# Mutating a nanobody against a bacterial phage associated protein

The surface covered by this nanobody, on a phage associated protein from bacteria, was built from helices, neighbouring strands and a loop. It mixed acidic side chains with leucines and phenylalanines.

Target sequence: MENGQRNKRFPLEKRIFYLEHSGRYLMICALSDYSQNKHTVVMANFIYPDEKTDWRNLDDLFNELVLEELQASFMDWYPTVEEAINRHLEDFS

Starting nanobody: DVQLQASGGGSVQAGGSLRLSCVASQNILEKANNGWYRQVPGSQRERVALIKRENTYYAGSVEGRFTISRDNAKNSIYLQMNNLKPEDSAVYYCRALSLGNYWGQGTQVTVSS

Here is the predicted structure of the unmutated complex.
């Protein structure tokens, strides 16, 4: 059941989800750690389709937050990415 | 959107203390990934201290001298800076990460010998 082959080659995976939230679009960037079968929401940002988004800035932020996690072990991790997303939304709804 | 207002910077002699404050416009700080960062002109921003729920983190250069805290009733986080050194001089920024990434305006800390 675990992602053993994935663990050796691609242990960490960035995953991006777009959903409607409170009348706006919310981009959720998650990180999956297949070596430990755990998942977290790294960041979220409201996105407006009719406005320019500074995608480079969002990429830089994601990478910085991953580095912070590696130094601090600070994020909340869950058995599935769906649970991670649901918990994040509950915390800030 | 969430607004963050940082304050409490100033000038102090080495060995002195300062307390920085950051007030959020919405009640998000209890569960958000909150922190203080600092930047000297020409250098990359440096993480100083983080707080999320009951967990804290400190950069090695400030551990034992700085304390981050949160007051949920005042919707604020703080950075108590003790035994300040000239190398602590920088612009300090607060950040909160929730459904967005929010930064406060900087507050200047200057430590003289």
């Amino acid at each position: 059941m675990e992602n053993g082959q994935r663990n050796k080659r691609f242990p960490l995976e960035k995953r991006i989800f777009y959903l409607e939230h409170s009348g706006r679009y919310l981009m959720i960037c998650a990180l999956s750690d297949y070596s430990q079968n755990k998942h977290t929401v790294v960041m979220a940002n409201f996105i407006y389709p009719d406005e320019k988004t500074d995608w480079r800035n969002l990429d830089d932020l994601f990478n910085e937050l991953v580095l912070e996690e590696l130094q601090a072990s600070f994020m909340d991790w869950y058995p599935t990415v769906e649970e991670a997303i649901n918990r994040h939304l509950e915390d800030f709804s | 959107d969430v607004q963050l207002q940082a304050s409490g910077g100033g000038s102090v002699q080495a060995g002195g203390s300062l307390r920085l404050s950051c007030v959020a416009s919405q009640n998000i700080l209890e569960k958000a990934n909150n922190g203080w960062y600092r930047q000297v002109p020409g250098s990359q921003r440096e993480r100083v201290a983080l707080i999320k729920r009951e967990n804290t983190y400190y950069a090695g250069s400030v551990e034992g001298r700085f304390t981050i805290s949160r007051d949920n009733a005042k919707n604020s986080i703080y950075l108590q800076m003790n035994n300040l050194k000239p190398e602590d001089s920088a612009v300090y920024y607060c950040r909160a990460l929730s459904l967005g990434n929010y930064w406060g305006q900087g507050t200047q800390v200057t430590v003289s010998s």

Every structure and binding outcome here came from computation, and none was measured. Residues are numbered sequentially along each chain, not by an antibody scheme.

The nanobody began with its three binding loops (CDR1, CDR2 and CDR3) and part of its framework touching the target. Each variant was made from the best nanobody so far, the current lead, and compared with it.

## L50M+Y57T+S98L

In CDR2, Leu50 touched target Phe74 and Tyr57 touched target Ala72. In CDR3, Ser98 lay against target Phe92 and hydrogen-bonded through its backbone to target His88. The variant ranked worse.

Met50 and Thr57 both met Phe74. Leu98 kept Phe92 but lost the hydrogen bond, and CDR1 lost contacts with target Asp91 and Phe92. The larger residue at 98 may have displaced CDR1, although no mutation was isolated.

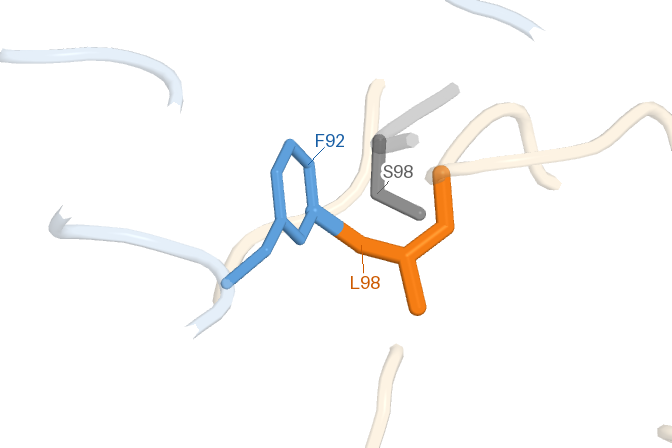
S98L beside target Phe92, with the old side chain gray, the new one orange and the target blue. These views use one predicted model apiece and draw its polar contacts as dashes; the description keeps to bonds found in a majority of the models.

## K31S+N55I+S98Y

Lys31 in CDR1 formed a salt bridge with target Asp91 and, like Ser98, touched target Phe92. Asn55 in CDR2 rested on target Phe74. Predicted binding was far weaker, and the nanobody could not be placed reliably. Lost charge pairing and crowding at 98 were both plausible causes.

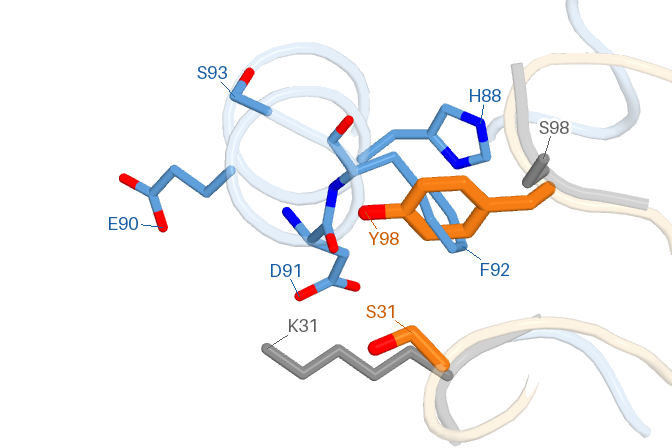
S98Y and K31S laid onto the earlier design's pose, near target His88, Asp91 and Phe92.

## N101V

Asn101 in CDR3 sat against target Leu61. With valine there, the design ranked higher and became the current lead. Val101 kept Leu61 and added target Met43, nonpolar neighbours that probably suited it better than a polar amide.

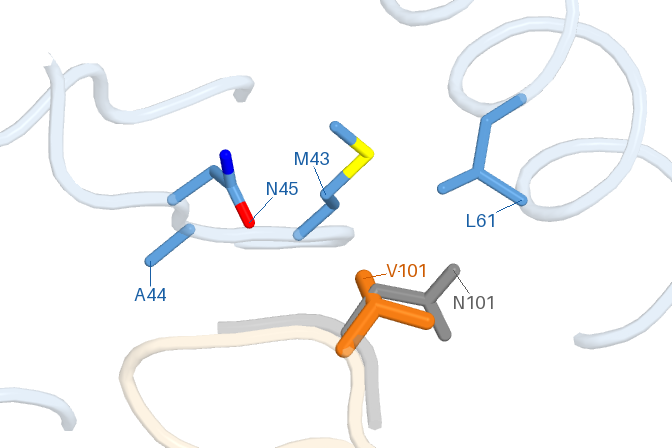
N101V with target Met43, Ala44, Asn45 and Leu61.

## Y57N

In the current lead, Tyr57 lay along target Gln71 and Ala72. Asparagine ranked about the same and was not kept. It touched only Ala72, and framework Arg47 lost a salt bridge to target Glu68, apparently at little net cost.

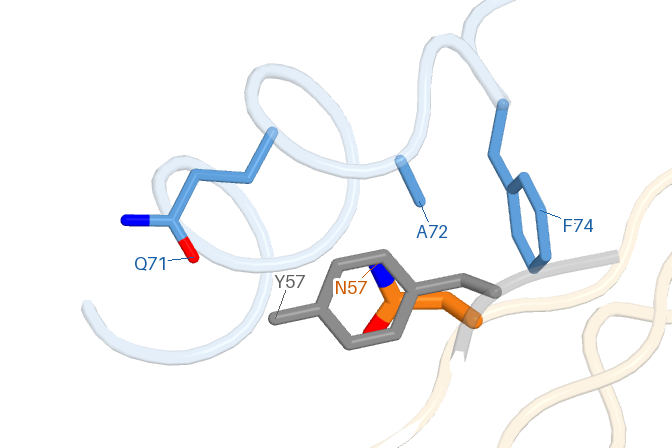
Y57N near target Gln71, Ala72 and Phe74.

## Y57F

This mutation removed only the hydroxyl from Tyr57, beside target Gln71 and Ala72. Predicted binding was essentially unchanged, and tyrosine stayed. Phe57 preserved both contacts. Together with Y57N, this suggested that neither hydroxyl nor ring was essential.

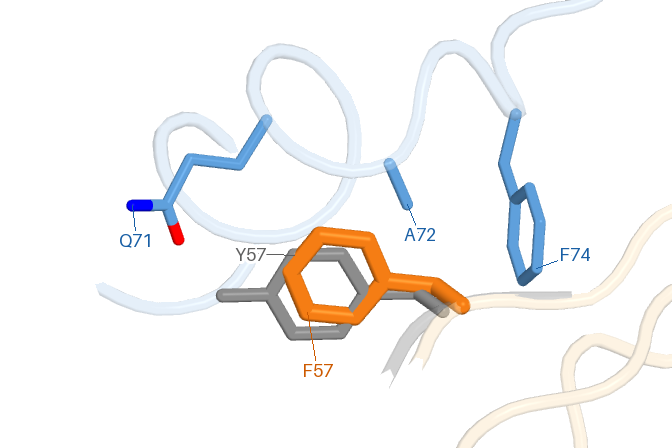
Y57F near target Gln71, Ala72 and Phe74.

## L99G

Leu99 in CDR3 nestled among target Leu26, Phe46 and Phe92. The glycine variant ranked far lower and yielded no trustworthy binding geometry. Removing the side chain probably left this hydrophobic patch unfilled and made the loop more flexible.

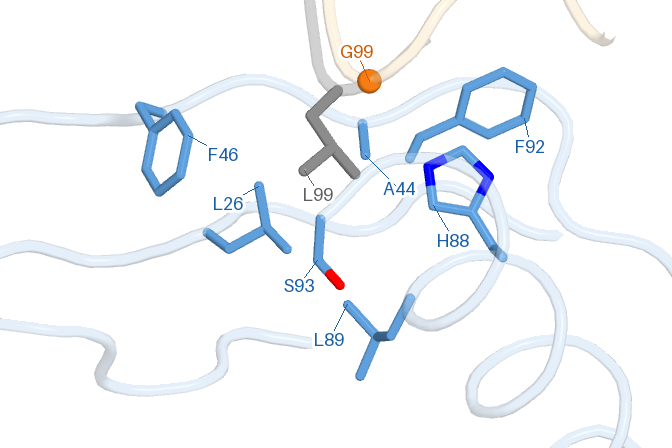
L99G among target Leu26, Phe46, His88 and Phe92.

## N33S+L50M+S98G

Asn33 in CDR1 hydrogen-bonded to target Glu69 and touched target Phe74. Leu50 contacted target Glu68 and Phe74, while Ser98 met target His88 and Phe92. The combination ranked better and was carried forward.

Ser33 and Gly98 kept their hydrogen bonds but gave up the phenylalanine contacts, and Met50 additionally reached target Ala72. Binder Tyr37, Arg47 and Tyr57 gained contacts around target Glu68 and Gln71, although binder Arg47 and Arg53 lost salt bridges. Smaller side chains may have let the nanobody settle more comfortably, but the credit belonged to the set.

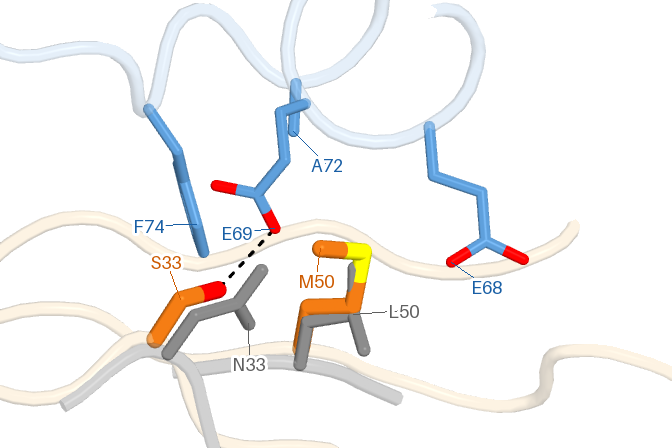
L50M and N33S with target Glu68, Glu69, Ala72 and Phe74.

## G98D

Gly98 held target His88 through a backbone hydrogen bond. Aspartate was expected to reduce affinity sharply. The bond survived and Asp98 touched target Phe92, while binder Met50 lost target Glu68. These shifts hardly explained so large a drop. Crowding, or placing a negative charge near target Asp91, might have been responsible.

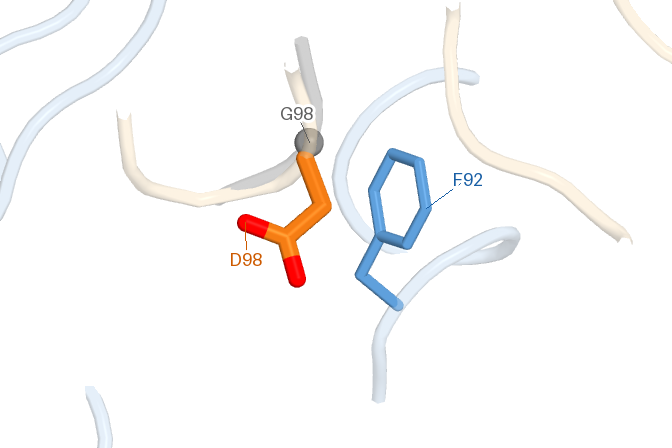
G98D beside target Phe92.

## V101H

Val101 lay against target Met43 and Leu61. Histidine ranked lower. It kept Leu61 and hydrogen-bonded to target Asn45 but lost Met43. The new polar contacts, here and elsewhere, apparently could not replace a compact nonpolar fit.

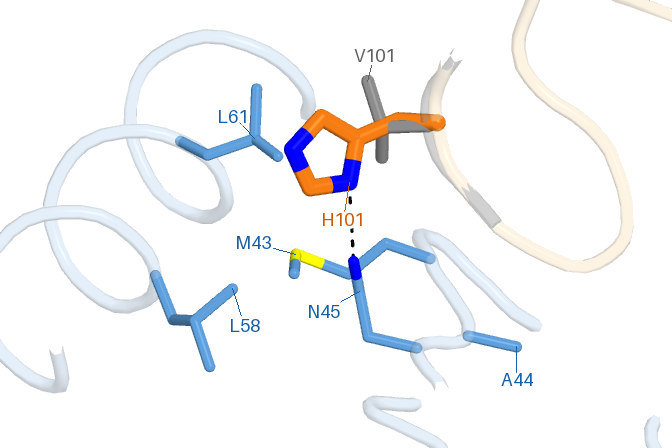
V101H with target Met43, Asn45 and Leu61.

## R53V+L97R+L99P

Arg53 in CDR2 paired with target Asp76. In CDR3, Leu97 touched target Leu65, and Leu99 touched target Phe46 and Phe92. The ranking hardly moved, so the current lead stood.

Val53 made no lasting contact and Pro99 kept only Phe92. Arg97 retained Leu65, reached target Met75 and hydrogen-bonded to the backbone of target Val41 and Val42. Gains may have offset losses, so the individual mutations were not necessarily neutral.

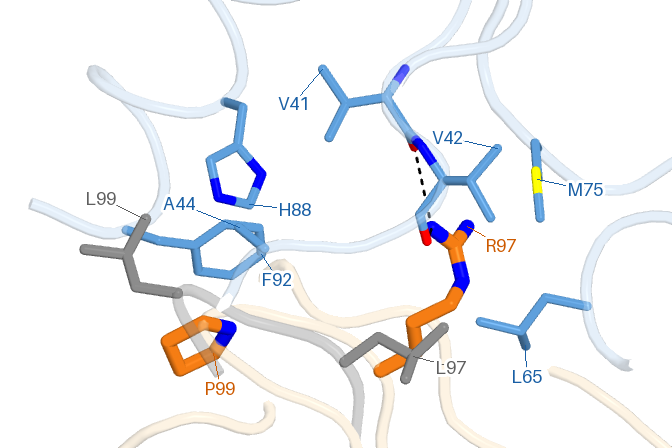
L99P and L97R with target Val41, Val42, Leu65, Met75 and Phe92.

## G100Y

Gly100 in CDR3 only grazed the target strand at Ala44 and Asn45. Tyrosine left predicted binding about level and was not adopted. It reached target Phe46, and binder Leu97 gained target Glu69. The cost of accommodating a large ring may have cancelled those gains.

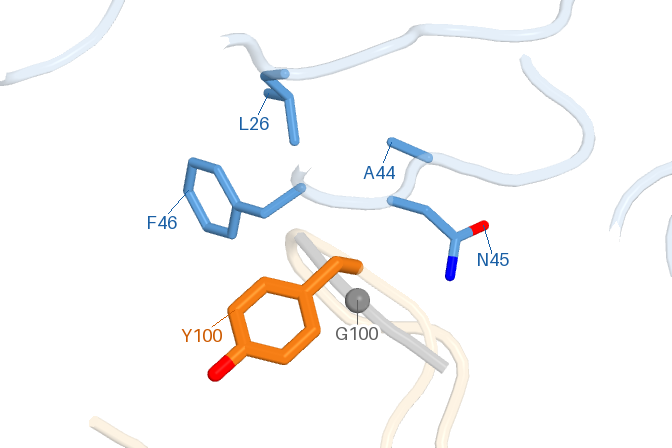
G100Y near target Leu26, Ala44, Asn45 and Phe46.

## G100L

The same Gly100, at the edge of target Ala44 and Asn45, was changed to leucine. Predicted binding was stronger, making this the current lead.

Leu100 lay along target Ala44, Asn45 and Phe46. Binder Leu99 gave up Phe46, and Leu97 again gained target Glu69. Because tyrosine had produced that last contact too, leucine's broader fit along the strand was the likelier explanation.

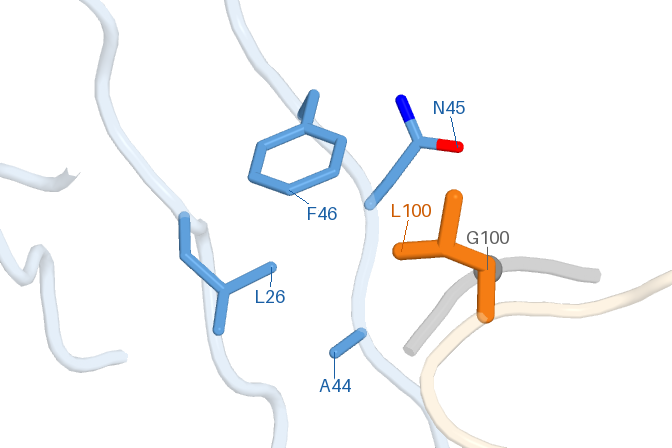
G100L near target Leu26, Ala44, Asn45 and Phe46.

## R95Y+L99S+L100P

Arg95 in CDR3 formed salt bridges with target Glu68 and Glu69. Leu99 bonded through its backbone to target His88, and Leu100 covered target Ala44 to Phe46. This variant ranked far worse.

Tyr95 found no stable partner, Ser99 touched target His88 and Phe92 without the hydrogen bond, and Pro100 lost Ala44. Binder Ser33 and Tyr37 also lost their bonds to the glutamates. Several losses probably added up, despite new framework contacts.

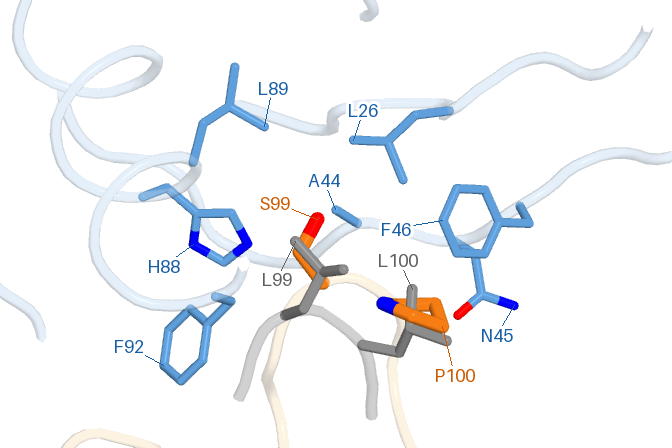
L99S and L100P with target Asn45, Phe46, His88 and Phe92.

## G98S+L100G+V101D

Gly98 bonded to target His88, Leu100 lined the target strand, and Val101 touched target Leu61. Changing them together greatly weakened predicted binding.

Ser98 kept its bond and added target Phe92. Gly100 traded side-chain packing for a backbone hydrogen bond to target Ala44, and Asp101 set a charge against Leu61. Reversing the favorable G100L mutation probably contributed, but the effects could not be separated.

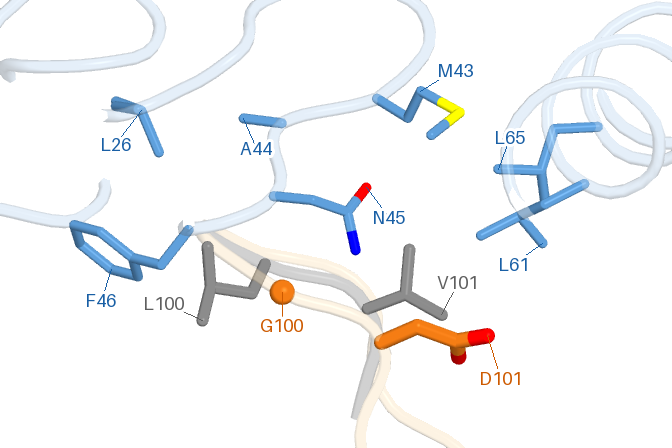
L100G and V101D with target Met43, Ala44, Phe46 and Leu61.

## L99V

In the current lead, the steady contact of Leu99 was its backbone bond to target His88. The valine variant ranked worse. Val99 kept that bond and touched target Phe92, but binder Lys31 lost its hold on target Asp91. Valine branches closer to the backbone, which may have shifted CDR3 and the adjacent CDR1.

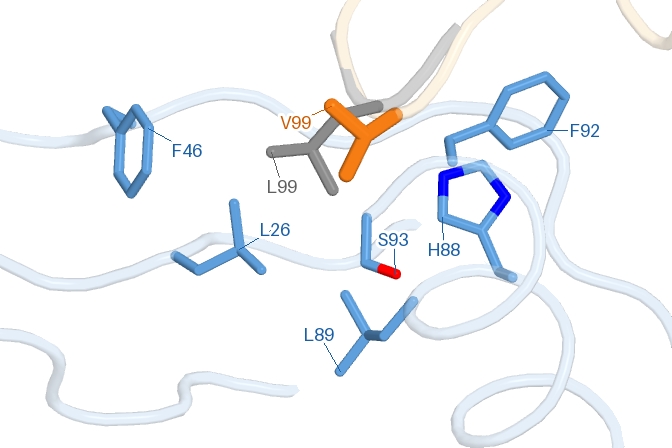
L99V among target Leu26, Phe46, His88 and Phe92.

## T56S

Thr56 in CDR2 just brushed target Phe74. Serine made no appreciable difference to the ranking and was not retained. It remained equally peripheral, suggesting that the missing methyl group had contributed little.

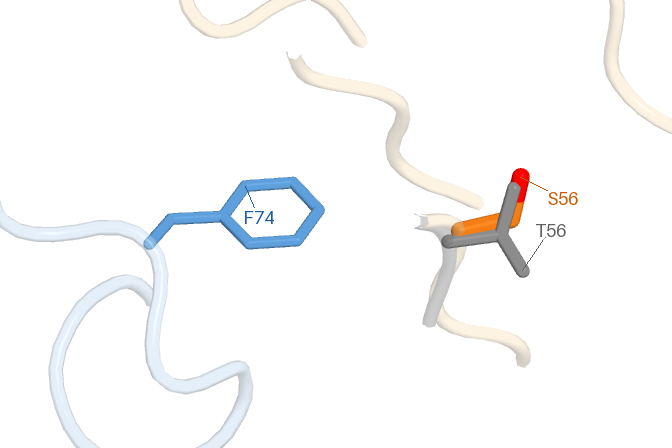
T56S beside target Phe74.

## R95Y

Here Arg95, the partner of target Glu68 and Glu69, was replaced alone. The mutation was expected to reduce affinity. Tyr95 made no persistent contact and the other contacts held, pointing to lost charge pairing as the cause.

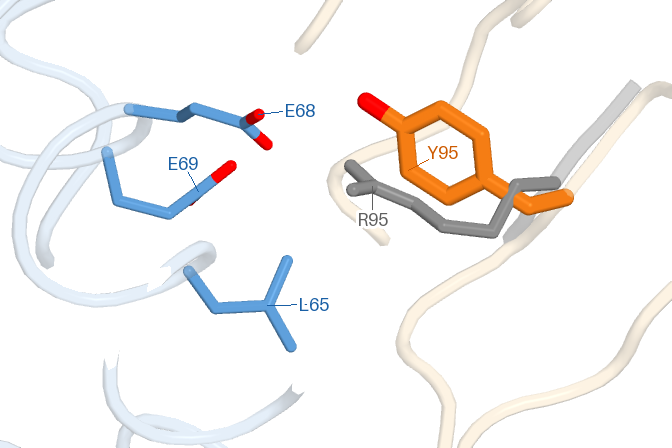
R95Y near target Leu65, Glu68 and Glu69.

## G98Y

Gly98, with its backbone bond to target His88, was changed to tyrosine. The variant ranked far lower. Tyr98 lost the bond and only skimmed target His88 and Asp91, while binder Lys31 came away from target Asp91 and Phe92. There was probably too little room for the ring.

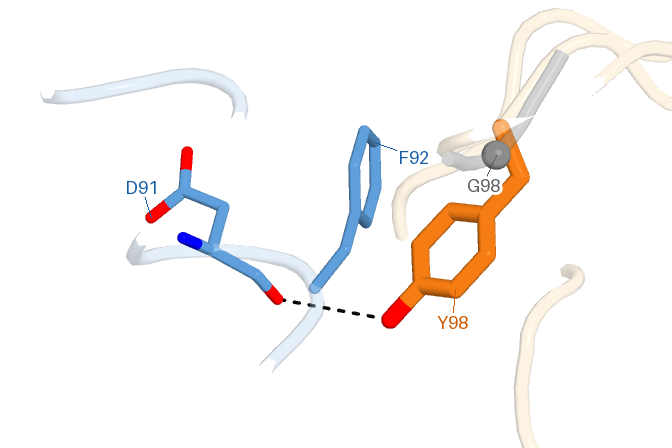
G98Y beside target Asp91 and Phe92.

## The final design: N33S+L50M+S98G+G100L+N101V

The lead established by G100L was the best overall. It ranked far better than the starting nanobody, and its interface was predicted with confidence.

Final sequence: DVQLQASGGGSVQAGGSLRLSCVASQNILEKASNGWYRQVPGSQRERVAMIKRENTYYAGSVEGRFTISRDNAKNSIYLQMNNLKPEDSAVYYCRALGLLVYWGQGTQVTVSS

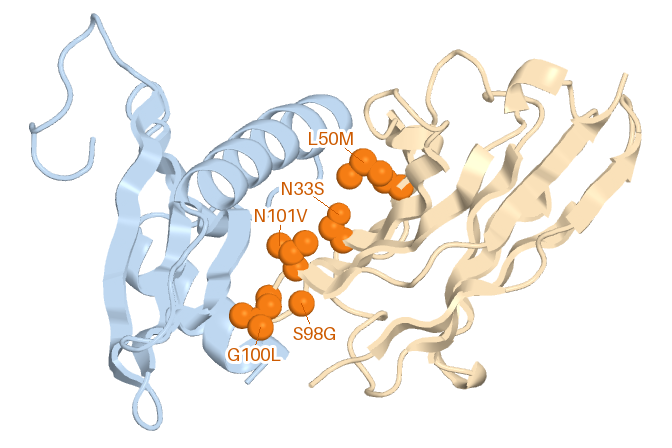
The whole final complex, with the target pale blue, the binder pale orange and side chains that differ from the start as orange spheres.

## What this target wants from a binder

The predictions favored a CDR3 with glycine at 98 followed by aliphatic side chains: leucine at 99, leucine at 100 along target Ala44 to Phe46, and valine at 101 against target Leu61. The backbone at 98 and 99 hydrogen-bonded to target His88.

They also favored positive charge opposite the target's acids, most clearly Arg95 facing Glu68 and Glu69. Binder Lys31 paired with target Asp91, and binder Lys52 and Arg53 with target Asp76, though none of these was tested alone. Ser33 at target Glu69 and Met50 over target Ala72 and Phe74 were favored only as a set with Gly98. Binder positions 56 and 57 tolerated the single mutations tried.

The predictions argued against bulk or negative charge at 98, glycine or valine at 99, histidine at 101 and tyrosine in place of Arg95. An added contact was no guarantee of a higher rank, especially when a neighbouring loop lost its own.